# Designing a minibinder against a NIL domain-containing protein

The site on this target, a NIL domain-containing protein from Verrucomicrobiota, poses two chemical problems at once. An exposed strand edge offers backbone groups that need hydrogen-bond partners, while the hydrophobic surface beside it needs side chains of matching shape. The starting 90-residue minibinder meets the edge with its first strand and covers the hydrophobic surface with its second helix. All structures here are computed, so every effect on binding is a prediction rather than a measurement.

Target sequence: MPSPKKKPAAPSDAKAEPKLPPDPRQSKSRLWLTFPAPLITRPVIWELGQKFKVVFNLRQVSVGKDIGIVCLELDGARSEIRAAINWLESLGIEVEPVEISVLES

Starting binder: DEEDNTVEIIFNADDYEIRLRVDLDGGRLRMEVYNADGELLDEKEVELPDSSEEVIEAYDEFLEDNIPPEGAPIKFIKNLIKAFIEQLLQ

A model of the two together, with the target as the first chain:
Amino acid sequence: MPSPKKKPAAPSDAKAEPKLPPDPRQSKSRLWLTFPAPLITRPVIWELGQKFKVVFNLRQVSVGKDIGIVCLELDGARSEIRAAINWLESLGIEVEPVEISVLES
Amino acid sequence: DEEDNTVEIIFNADDYEIRLRVDLDGGRLRMEVYNADGELLDEKEVELPDSSEEVIEAYDEFLEDNIPPEGAPIKFIKNLIKAFIEQLLQ
Repeated sequence: MPSPKKKPAAPSDAKAEPKLPPDPRQSKSRLWLTFPAPLITRPVIWELGQKFKVVFNLRQVSVGKDIGIVCLELDGARSEIRAAINWLESLGIEVEPVEISVLES
Repeated sequence: DEEDNTVEIIFNADDYEIRLRVDLDGGRLRMEVYNADGELLDEKEVELPDSSEEVIEAYDEFLEDNIPPEGAPIKFIKNLIKAFIEQLLQ
């Protein structure tokens, strides 16, 4: 019997993320991050965790020689999440929220 | 429940998919590498070490053996694994 023929398609089963205990002020933002080539070798996500009081959950990562794409969830106070996003953008990382109702043109 | 408390991260690099799974209840890490056809090339399971550096050390040769060396993409993956583990151990 050969090994599994196809990799599992859905990463959504990563439900058991390390997360903070329940907190009534806790907010979640799911984001697509696009890393330009100069930032591929820099430990940006580690820095993010050090700089801001947020819990991040890595969902999916795609990386090539000159681009990195990360699906990241941030969990924390809304102001901390906003600050983290602003900082990521200041480095040149493109940040897009995950939306389901976007019509393509 | 504490049972089946599992976190999975999927990394795609060129023709390879890497799945890192953490069993939080059991304190174990499992890494699997798949080729473009979705076939499992190799896997390695370890007990979750006390530091992110030890996790990277545990998987250095595994990654080198299964993924062609491309420097930057592997470094990206290792940095993300390190960040994830650092947060997990806090």

## Design 1

Three binder swaps come together: valine 7 to glutamine, glutamate 61 to aspartate and leucine 80 to alanine. Val7 in the first strand and Glu61 in the first helix make no lasting target contact, while Leu80 in the second helix rests against the target's Ile45, Leu58 and Val61.

The modelled interaction gets much weaker, and the start remains the running best. No reliable bound arrangement emerges. Alanine removes hydrophobic bulk, but the loss cannot be assigned to any one swap.

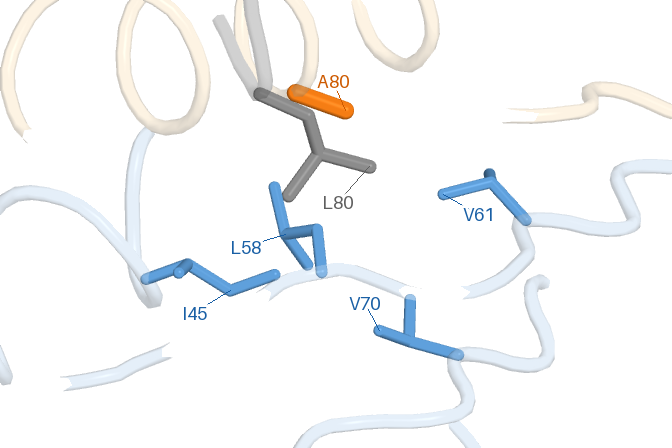
Leucine 80 to alanine, with the old side chain gray, the new one orange, and target Ile45, Leu58, Val61 and Val70 blue. In every panel, a dashed line is a polar contact in that particular model; only those that persist from model to model count as bonds in the text.

## Design 2

At the binder's amino terminus, the swap is aspartate 1 to serine. The aspartate sits in a loop with no regular partner on the target.

This strengthens the modelled interaction, and Ser1 is carried forward in the new running best. Serine removes a negative charge but finds no partner either, so the contacts do not explain the gain.

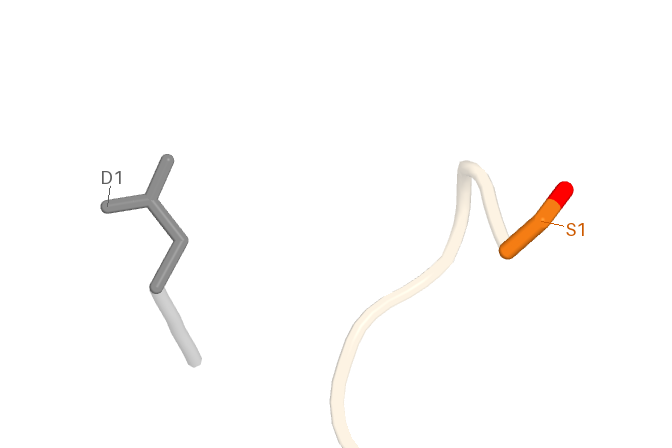
Aspartate 1 to serine, with the old binder overlaid on the new pose and no target residue near enough to draw.

## Design 3

This design changes glutamate 39 to isoleucine, proline 73 to valine and phenylalanine 84 to threonine. The binder's Glu39 is a loop residue outside the interface. In its second helix, Pro73 lies against target Val63, and Phe84 grazes target Phe56 and Leu58.

The modelled interaction gets stronger, and all three swaps join the running best. Val73 reaches target Gly64 as well as Val63, Thr84 keeps the same glancing contacts, and Ile39 stays uninvolved. A better fit at position 73 is plausible, though that swap is not isolated.

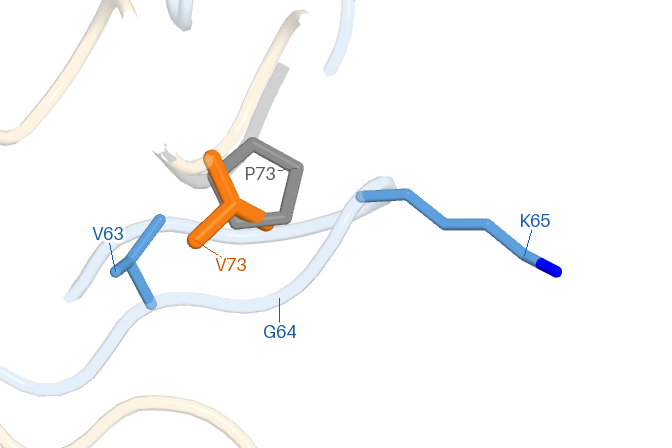
Proline 73 to valine, beside target Val63, Gly64 and Lys65.

## Design 4

The swaps are asparagine 12 to lysine, isoleucine 77 to leucine and glutamate 86 to lysine. In the binder's first strand, Asn12 pairs its backbone with target Val61 and Val63 and leans on Ser62. In the second helix, Ile77 touches target Val63 and Glu86 hydrogen-bonds to target Trp46.

The result is a far weaker modelled interaction, and nothing is kept. The binder has no dependable placement. Two new positive charges at the interface may be unwelcome, but their effects cannot be separated from the shape change at position 77.

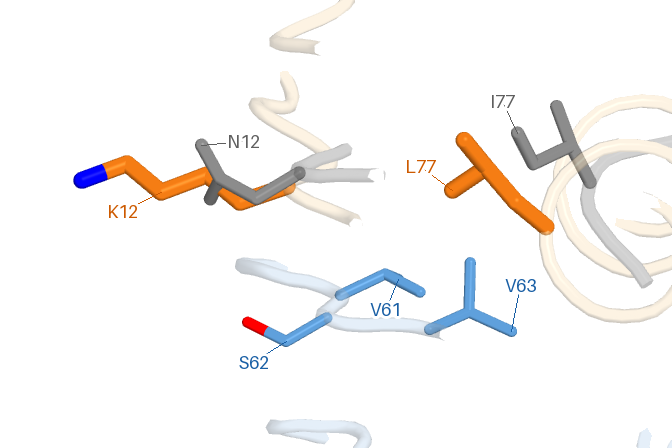
Asparagine 12 to lysine and isoleucine 77 to leucine, overlaid on the earlier pose with target Val61, Ser62 and Val63.

## Design 5

Changing aspartate 65 to lysine reverses a charge in the binder's first helix, at a position with no persistent target contact.

The modelled interaction is essentially unchanged, and the running best stands. Lys65 does not engage the target either, which probably explains why its charge matters so little.

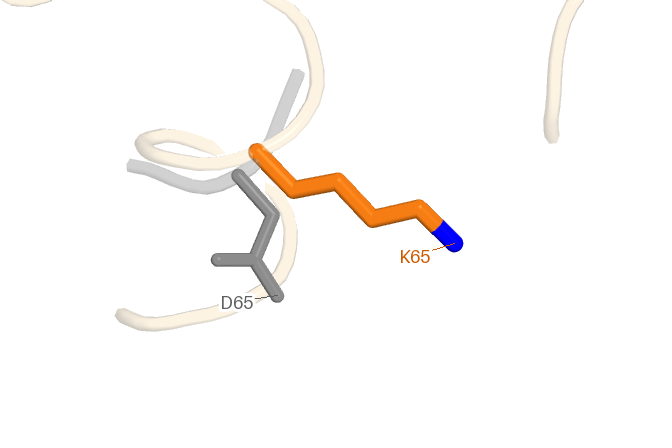
Aspartate 65 to lysine, with no target residue close enough to show.

## Design 6

Valine 7 to glutamine now appears alone. The valine belongs to the binder's first strand but has no consistent contact with the target.

Predicted binding stays about level, so Val7 remains. Gln7 does form a hydrogen bond to target Asn57, but an exposed bond may only repay the cost of displacing water. The result also suggests that this swap alone does not account for design 1.

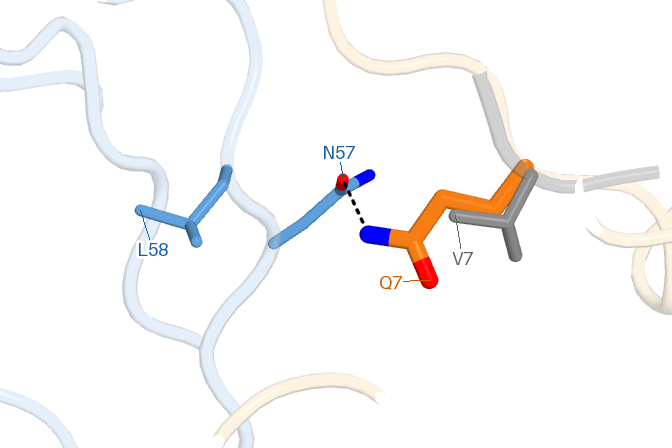
Valine 7 to glutamine, near target Asn57 and Leu58.

## Design 7

Near the start of the binder's second helix, the swap is alanine 72 to glutamate. In the running best, the alanine only brushes target Ile40 and Thr41.

The modelled interaction is neither stronger nor weaker to any real degree, and the swap is dropped. Glu72 settles against target Thr41, a contact that apparently adds little.

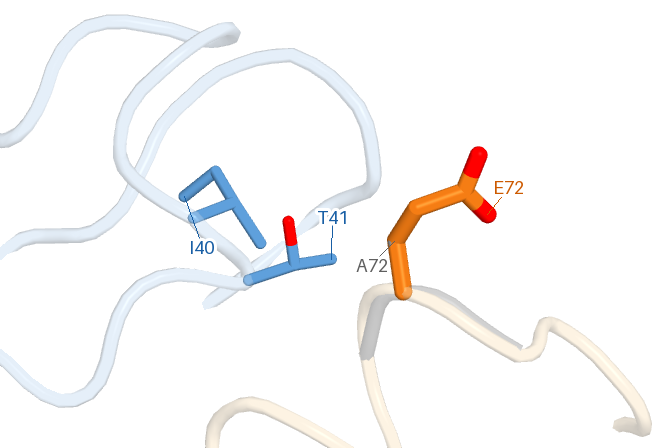
Alanine 72 to glutamate beside target Ile40 and Thr41, with the old binder overlaid on the new pose.

## Design 8

Glutamate 2 to aspartate shortens an acidic side chain in the binder's terminal loop, where it has no settled target partner.

There is no appreciable change in the modelled interaction, and Glu2 stays. Asp2 keeps the charge and likewise makes no lasting contact, so the target probably sees little difference.

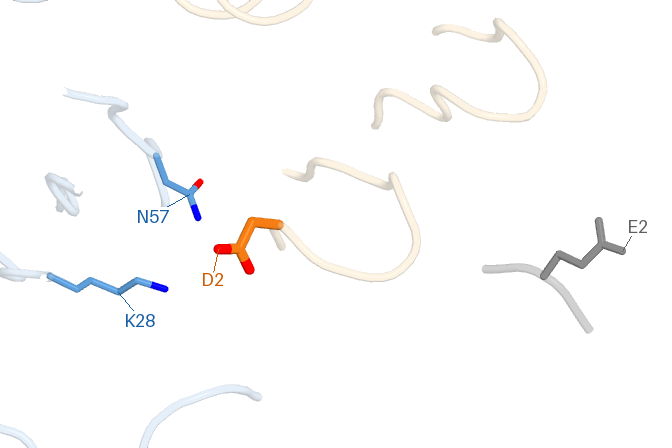
Glutamate 2 to aspartate, with the old binder overlaid on the new pose and target Lys28 and Asn57 drawn.

## Design 9

Here glutamate 86 to lysine is the only swap. The glutamate, late in the binder's second helix, hydrogen-bonds to target Trp46.

The modelled interaction weakens sharply, so the running best keeps Glu86. Lys86 still lies against the tryptophan, but the hydrogen bond is gone. A carboxylate can accept a bond from the indole NH and a lysine cannot, which is a likely cause, although the charge reversal itself may also contribute.

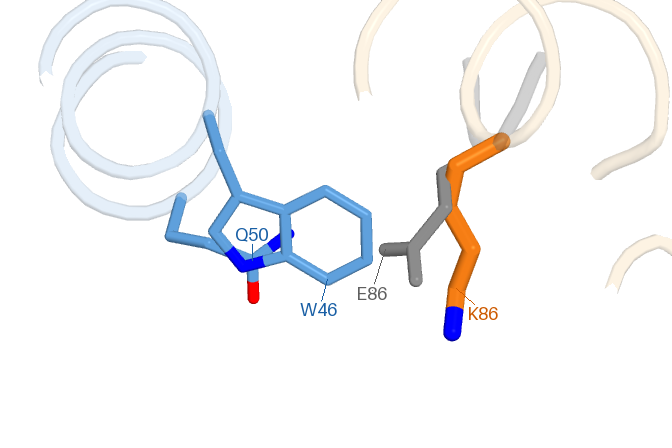
Glutamate 86 to lysine, with target Trp46 and Gln50.

## Design 10

The swap is alanine 83 to arginine, in the binder's second helix. The alanine's methyl group sits among target Ile45, Trp46 and Phe56.

A much weaker modelled interaction follows, and the swap is discarded. No credible pose remains from which to read contacts. The likely difficulty is that a long, charged side chain cannot be accommodated where the helix closely approaches a hydrophobic surface.

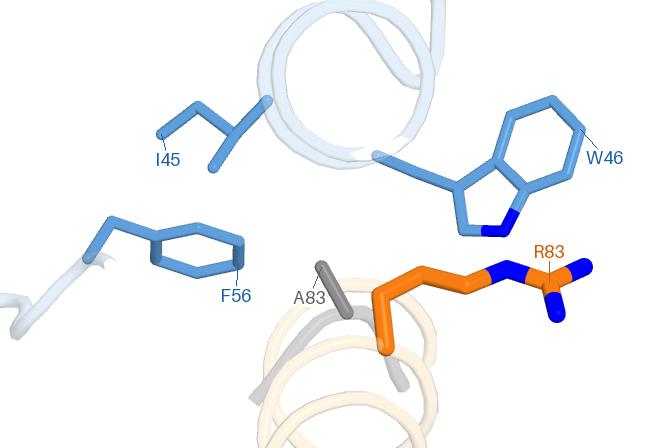
Alanine 83 to arginine, with target Ile45, Trp46 and Phe56.

## Design 11

This design combines isoleucine 9 to methionine, asparagine 12 to lysine and alanine 83 to tyrosine. On the binder's strand, Ile9 contacts target Leu58, and Asn12 runs alongside target Val61, Ser62 and Val63. Binder Ala83 faces target Ile45, Trp46 and Phe56.

The modelled interaction gets far weaker, leaving the running best in place. The binder's position becomes uncertain. Given design 10, crowding by the tyrosine ring is a reasonable suspect, but the strand swaps could share the blame.

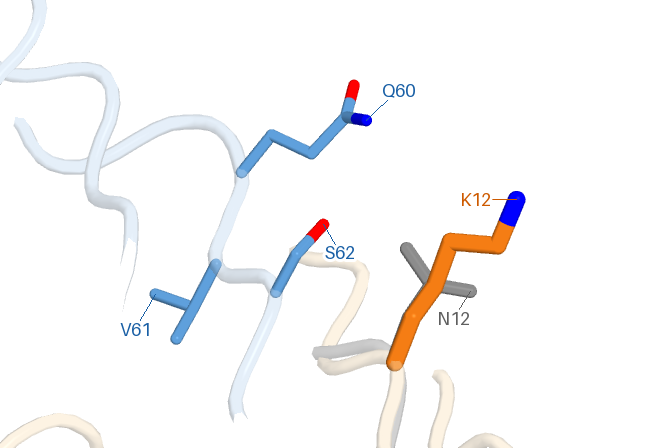
Asparagine 12 to lysine, with target Gln60, Val61 and Ser62.

## Design 12

The swaps are glutamate 8 to aspartate, lysine 75 to isoleucine and glutamate 86 to lysine. From the binder's strand, Glu8 skims target Leu58 and Arg59. From its second helix, Lys75 rests on target Thr41 and Glu86 bonds to target Trp46.

The modelled interaction comes out weaker, and none of these is retained. Asp8 skims only Arg59, Ile75 still meets Thr41, and Lys86 again touches Trp46 without a hydrogen bond, the probable cost. The drop is smaller than with Lys86 alone, perhaps because binder Ala72 now sits more firmly against target Ile40.

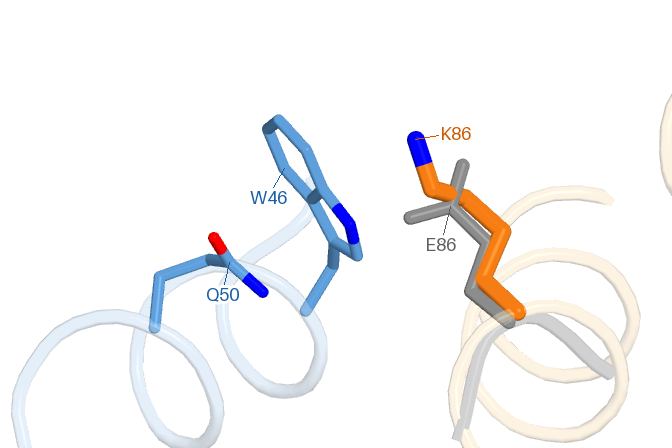
Glutamate 86 to lysine, next to target Trp46 and Gln50.

## Design 13

Alanine 83 to isoleucine puts a larger hydrophobic group where the binder's methyl meets target Ile45, Trp46 and Phe56.

This makes the modelled interaction much weaker, and Ala83 stays. Ile83 reaches the same residues, but contacts disappear farther along the helix. Binder Asn79 loses both its hydrogen bond to the backbone of target Thr41 and its contact with Pro43, and binder Phe76 leaves target Gly68. The extra bulk seems to lever the helix out of place, suggesting that size matters here even when the chemistry matches.

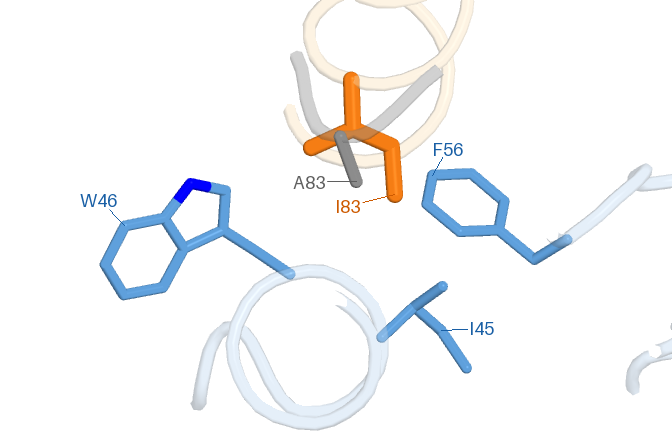
Alanine 83 to isoleucine, among target Ile45, Trp46 and Phe56.

## Design 14

Glutamate 8 to aspartate, asparagine 12 to lysine and alanine 72 to glutamate arrive together. Binder Glu8 lightly touches target Leu58 and Arg59, as Ala72 does target Ile40 and Thr41. Binder Asn12 makes backbone bonds to target Val61 and Val63 and contacts Ser62.

The modelled interaction weakens, so the running best is unchanged. Asp8 remains marginal, and Glu72 lies against Thr41. Lys12 preserves the backbone bonds but loses Ser62. Since Glu72 is neutral alone, that loss is a plausible cause, though an effect of Asp8 or of the combination is not excluded.

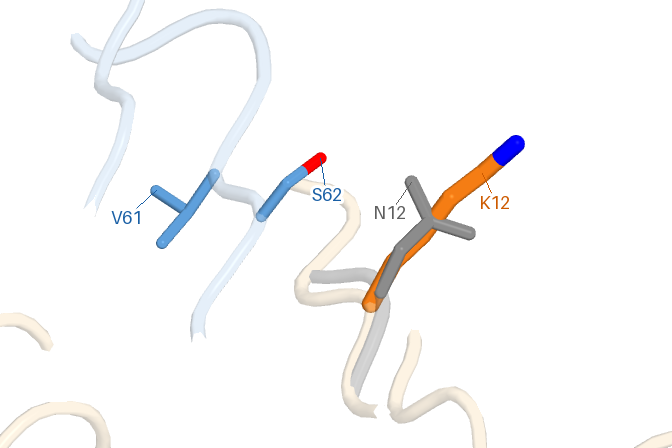
Asparagine 12 to lysine, beside target Val61 and Ser62.

## Design 15

The single swap is leucine 80 to serine. This leucine projects from the binder's second helix onto target Ile45, Leu58 and Val61.

The modelled interaction holds roughly steady, and Leu80 is retained. Ser80 makes only faint contact with Leu58 and Val61, and binder Phe76 slips away from target Gly68. The contacts do not explain why these losses cost so little. They also caution against blaming design 1 simply on the missing leucine.

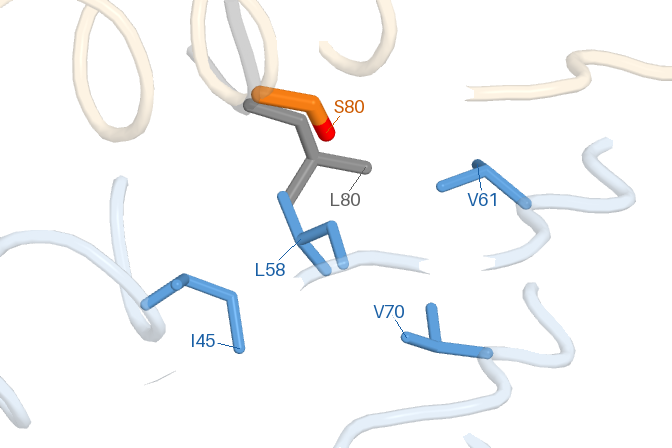
Leucine 80 to serine, with target Ile45, Leu58, Val61 and Val70.

## Design 16

Asparagine 12 to glutamine lengthens the binder's amide side chain by one methylene. The asparagine touches target Ser62 while its backbone pairs with target Val61 and Val63.

Little changes in the strength of the modelled interaction, and Asn12 stays. Gln12 reproduces all of these contacts, so the position appears to accept a neutral amide of either length.

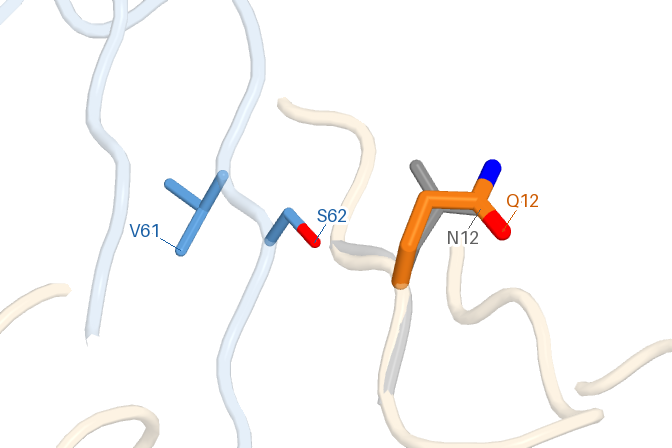
Asparagine 12 to glutamine, beside target Val61 and Ser62.

## Design 17

This design carries asparagine 12 to lysine, isoleucine 77 to leucine and leucine 80 to alanine. Binder Asn12 pairs with the target's strand edge, Ile77 meets target Val63, and Leu80 covers target Ile45, Leu58 and Val61.

The modelled interaction is greatly weakened, and the swaps are set aside. Lys12 loses the backbone bonds and merely grazes target Gln60 through Val63. Leu77 has no stable contact, Ala80 scarcely reaches Leu58, and binder Phe76 loses target Gly68. Disturbing strand and helix together may leave neither able to compensate for the other.

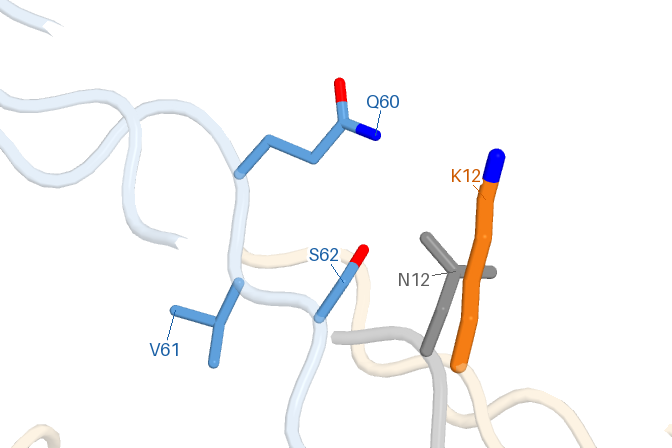
Asparagine 12 to lysine, alongside target Gln60, Val61 and Ser62.

## Design 18

The swaps are isoleucine 9 to methionine, alanine 72 to arginine and phenylalanine 76 to histidine. Binder Ile9 touches target Leu58, and Ala72 brushes target Ile40 and Thr41. Phe76, in the second helix, nestles among target Phe35, Ile40, Val61, Val63, Gly68 and Val70.

The modelled interaction becomes much weaker, and the running best stands. Met9 keeps Leu58, while Arg72 contacts Thr41 and hydrogen-bonds to the backbone of target Ala37 and Lys65. His76 retains Phe35, Ile40 and Val63 and bonds to the Ile40 backbone, but gives up Val61, Gly68 and Val70. Binder Ile10 also loses its backbone bond to target Arg59. The new polar bonds probably cannot make up for poorer hydrophobic packing and strand pairing, although no swap is isolated.

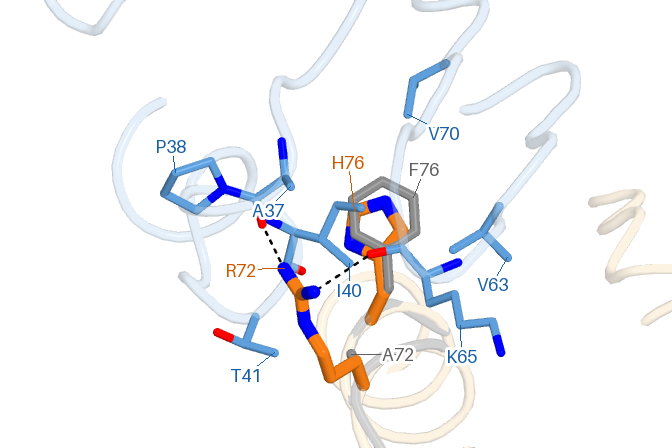
Phenylalanine 76 to histidine and alanine 72 to arginine, with target Ala37, Pro38, Ile40, Thr41, Val63, Lys65 and Val70.

## Design 19

Lysine 75 to arginine exchanges one long, basic side chain for another in the binder's second helix, where the lysine lies against target Thr41.

The modelled interaction remains about as strong as before, and Lys75 is kept. Arg75 makes the same contact, so its guanidinium group seems to offer nothing extra.

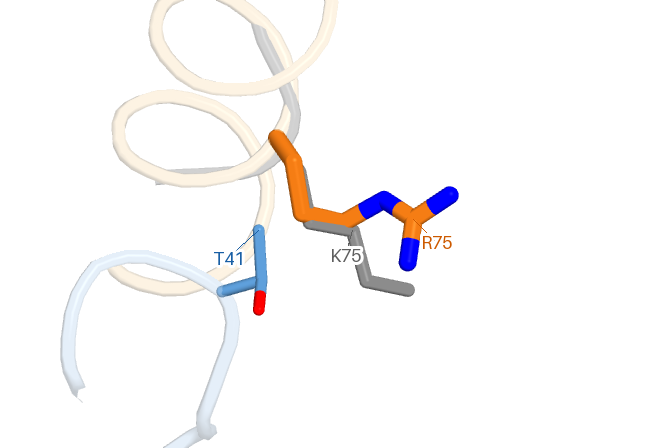
Lysine 75 to arginine, beside target Thr41.

## What this target wants from a binder

The overall best is design 3, which is predicted to bind more strongly than the start. It carries aspartate 1 to serine, glutamate 39 to isoleucine, proline 73 to valine and phenylalanine 84 to threonine.

Final binder: SEEDNTVEIIFNADDYEIRLRVDLDGGRLRMEVYNADGILLDEKEVELPDSSEEVIEAYDEFLEDNIPPEGAVIKFIKNLIKATIEQLLQ

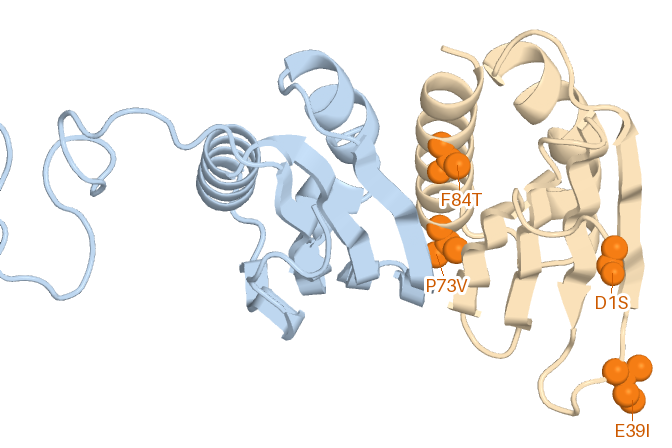
The final complex, with the target pale blue, the binder pale orange and the side chains that differ from the start as orange spheres.

The predictions favor a binder that pairs with the strand edge and seats a helix closely beside it. Along the edge, the backbones of binder Ile10 and Asn12 bond to target Arg59, Val61 and Val63, while the hydrophobic Ile9 and Phe11 cover target Leu58 and Val61. A neutral amide suits position 12. Every design with lysine there has weaker predicted binding, though always in company with other swaps.

On the helix, the predictions favor a very small side chain at 83, where both isoleucine and arginine are costly, and a hydrogen-bond acceptor such as glutamate at 86, facing target Trp46. A nonpolar aromatic ring at 76 also appears important, on the evidence of its broad contacts and one combined design. Binder Val73 and Ile77 supply hydrophobic cover for target Val63, and the amides Asn79 and Gln87 bond to the backbone of target Thr41 and Phe56, respectively. Binder position 80 tolerates serine as a lone swap, although both combinations containing alanine there fare badly.

The changes to avoid, by these predictions, are added bulk at 83, lysine at 86, and combinations that loosen strand and helix together. Extra contacts at the rim, as from Gln7 or Glu72, bring little modelled benefit, so preserving the close fit of the core comes first.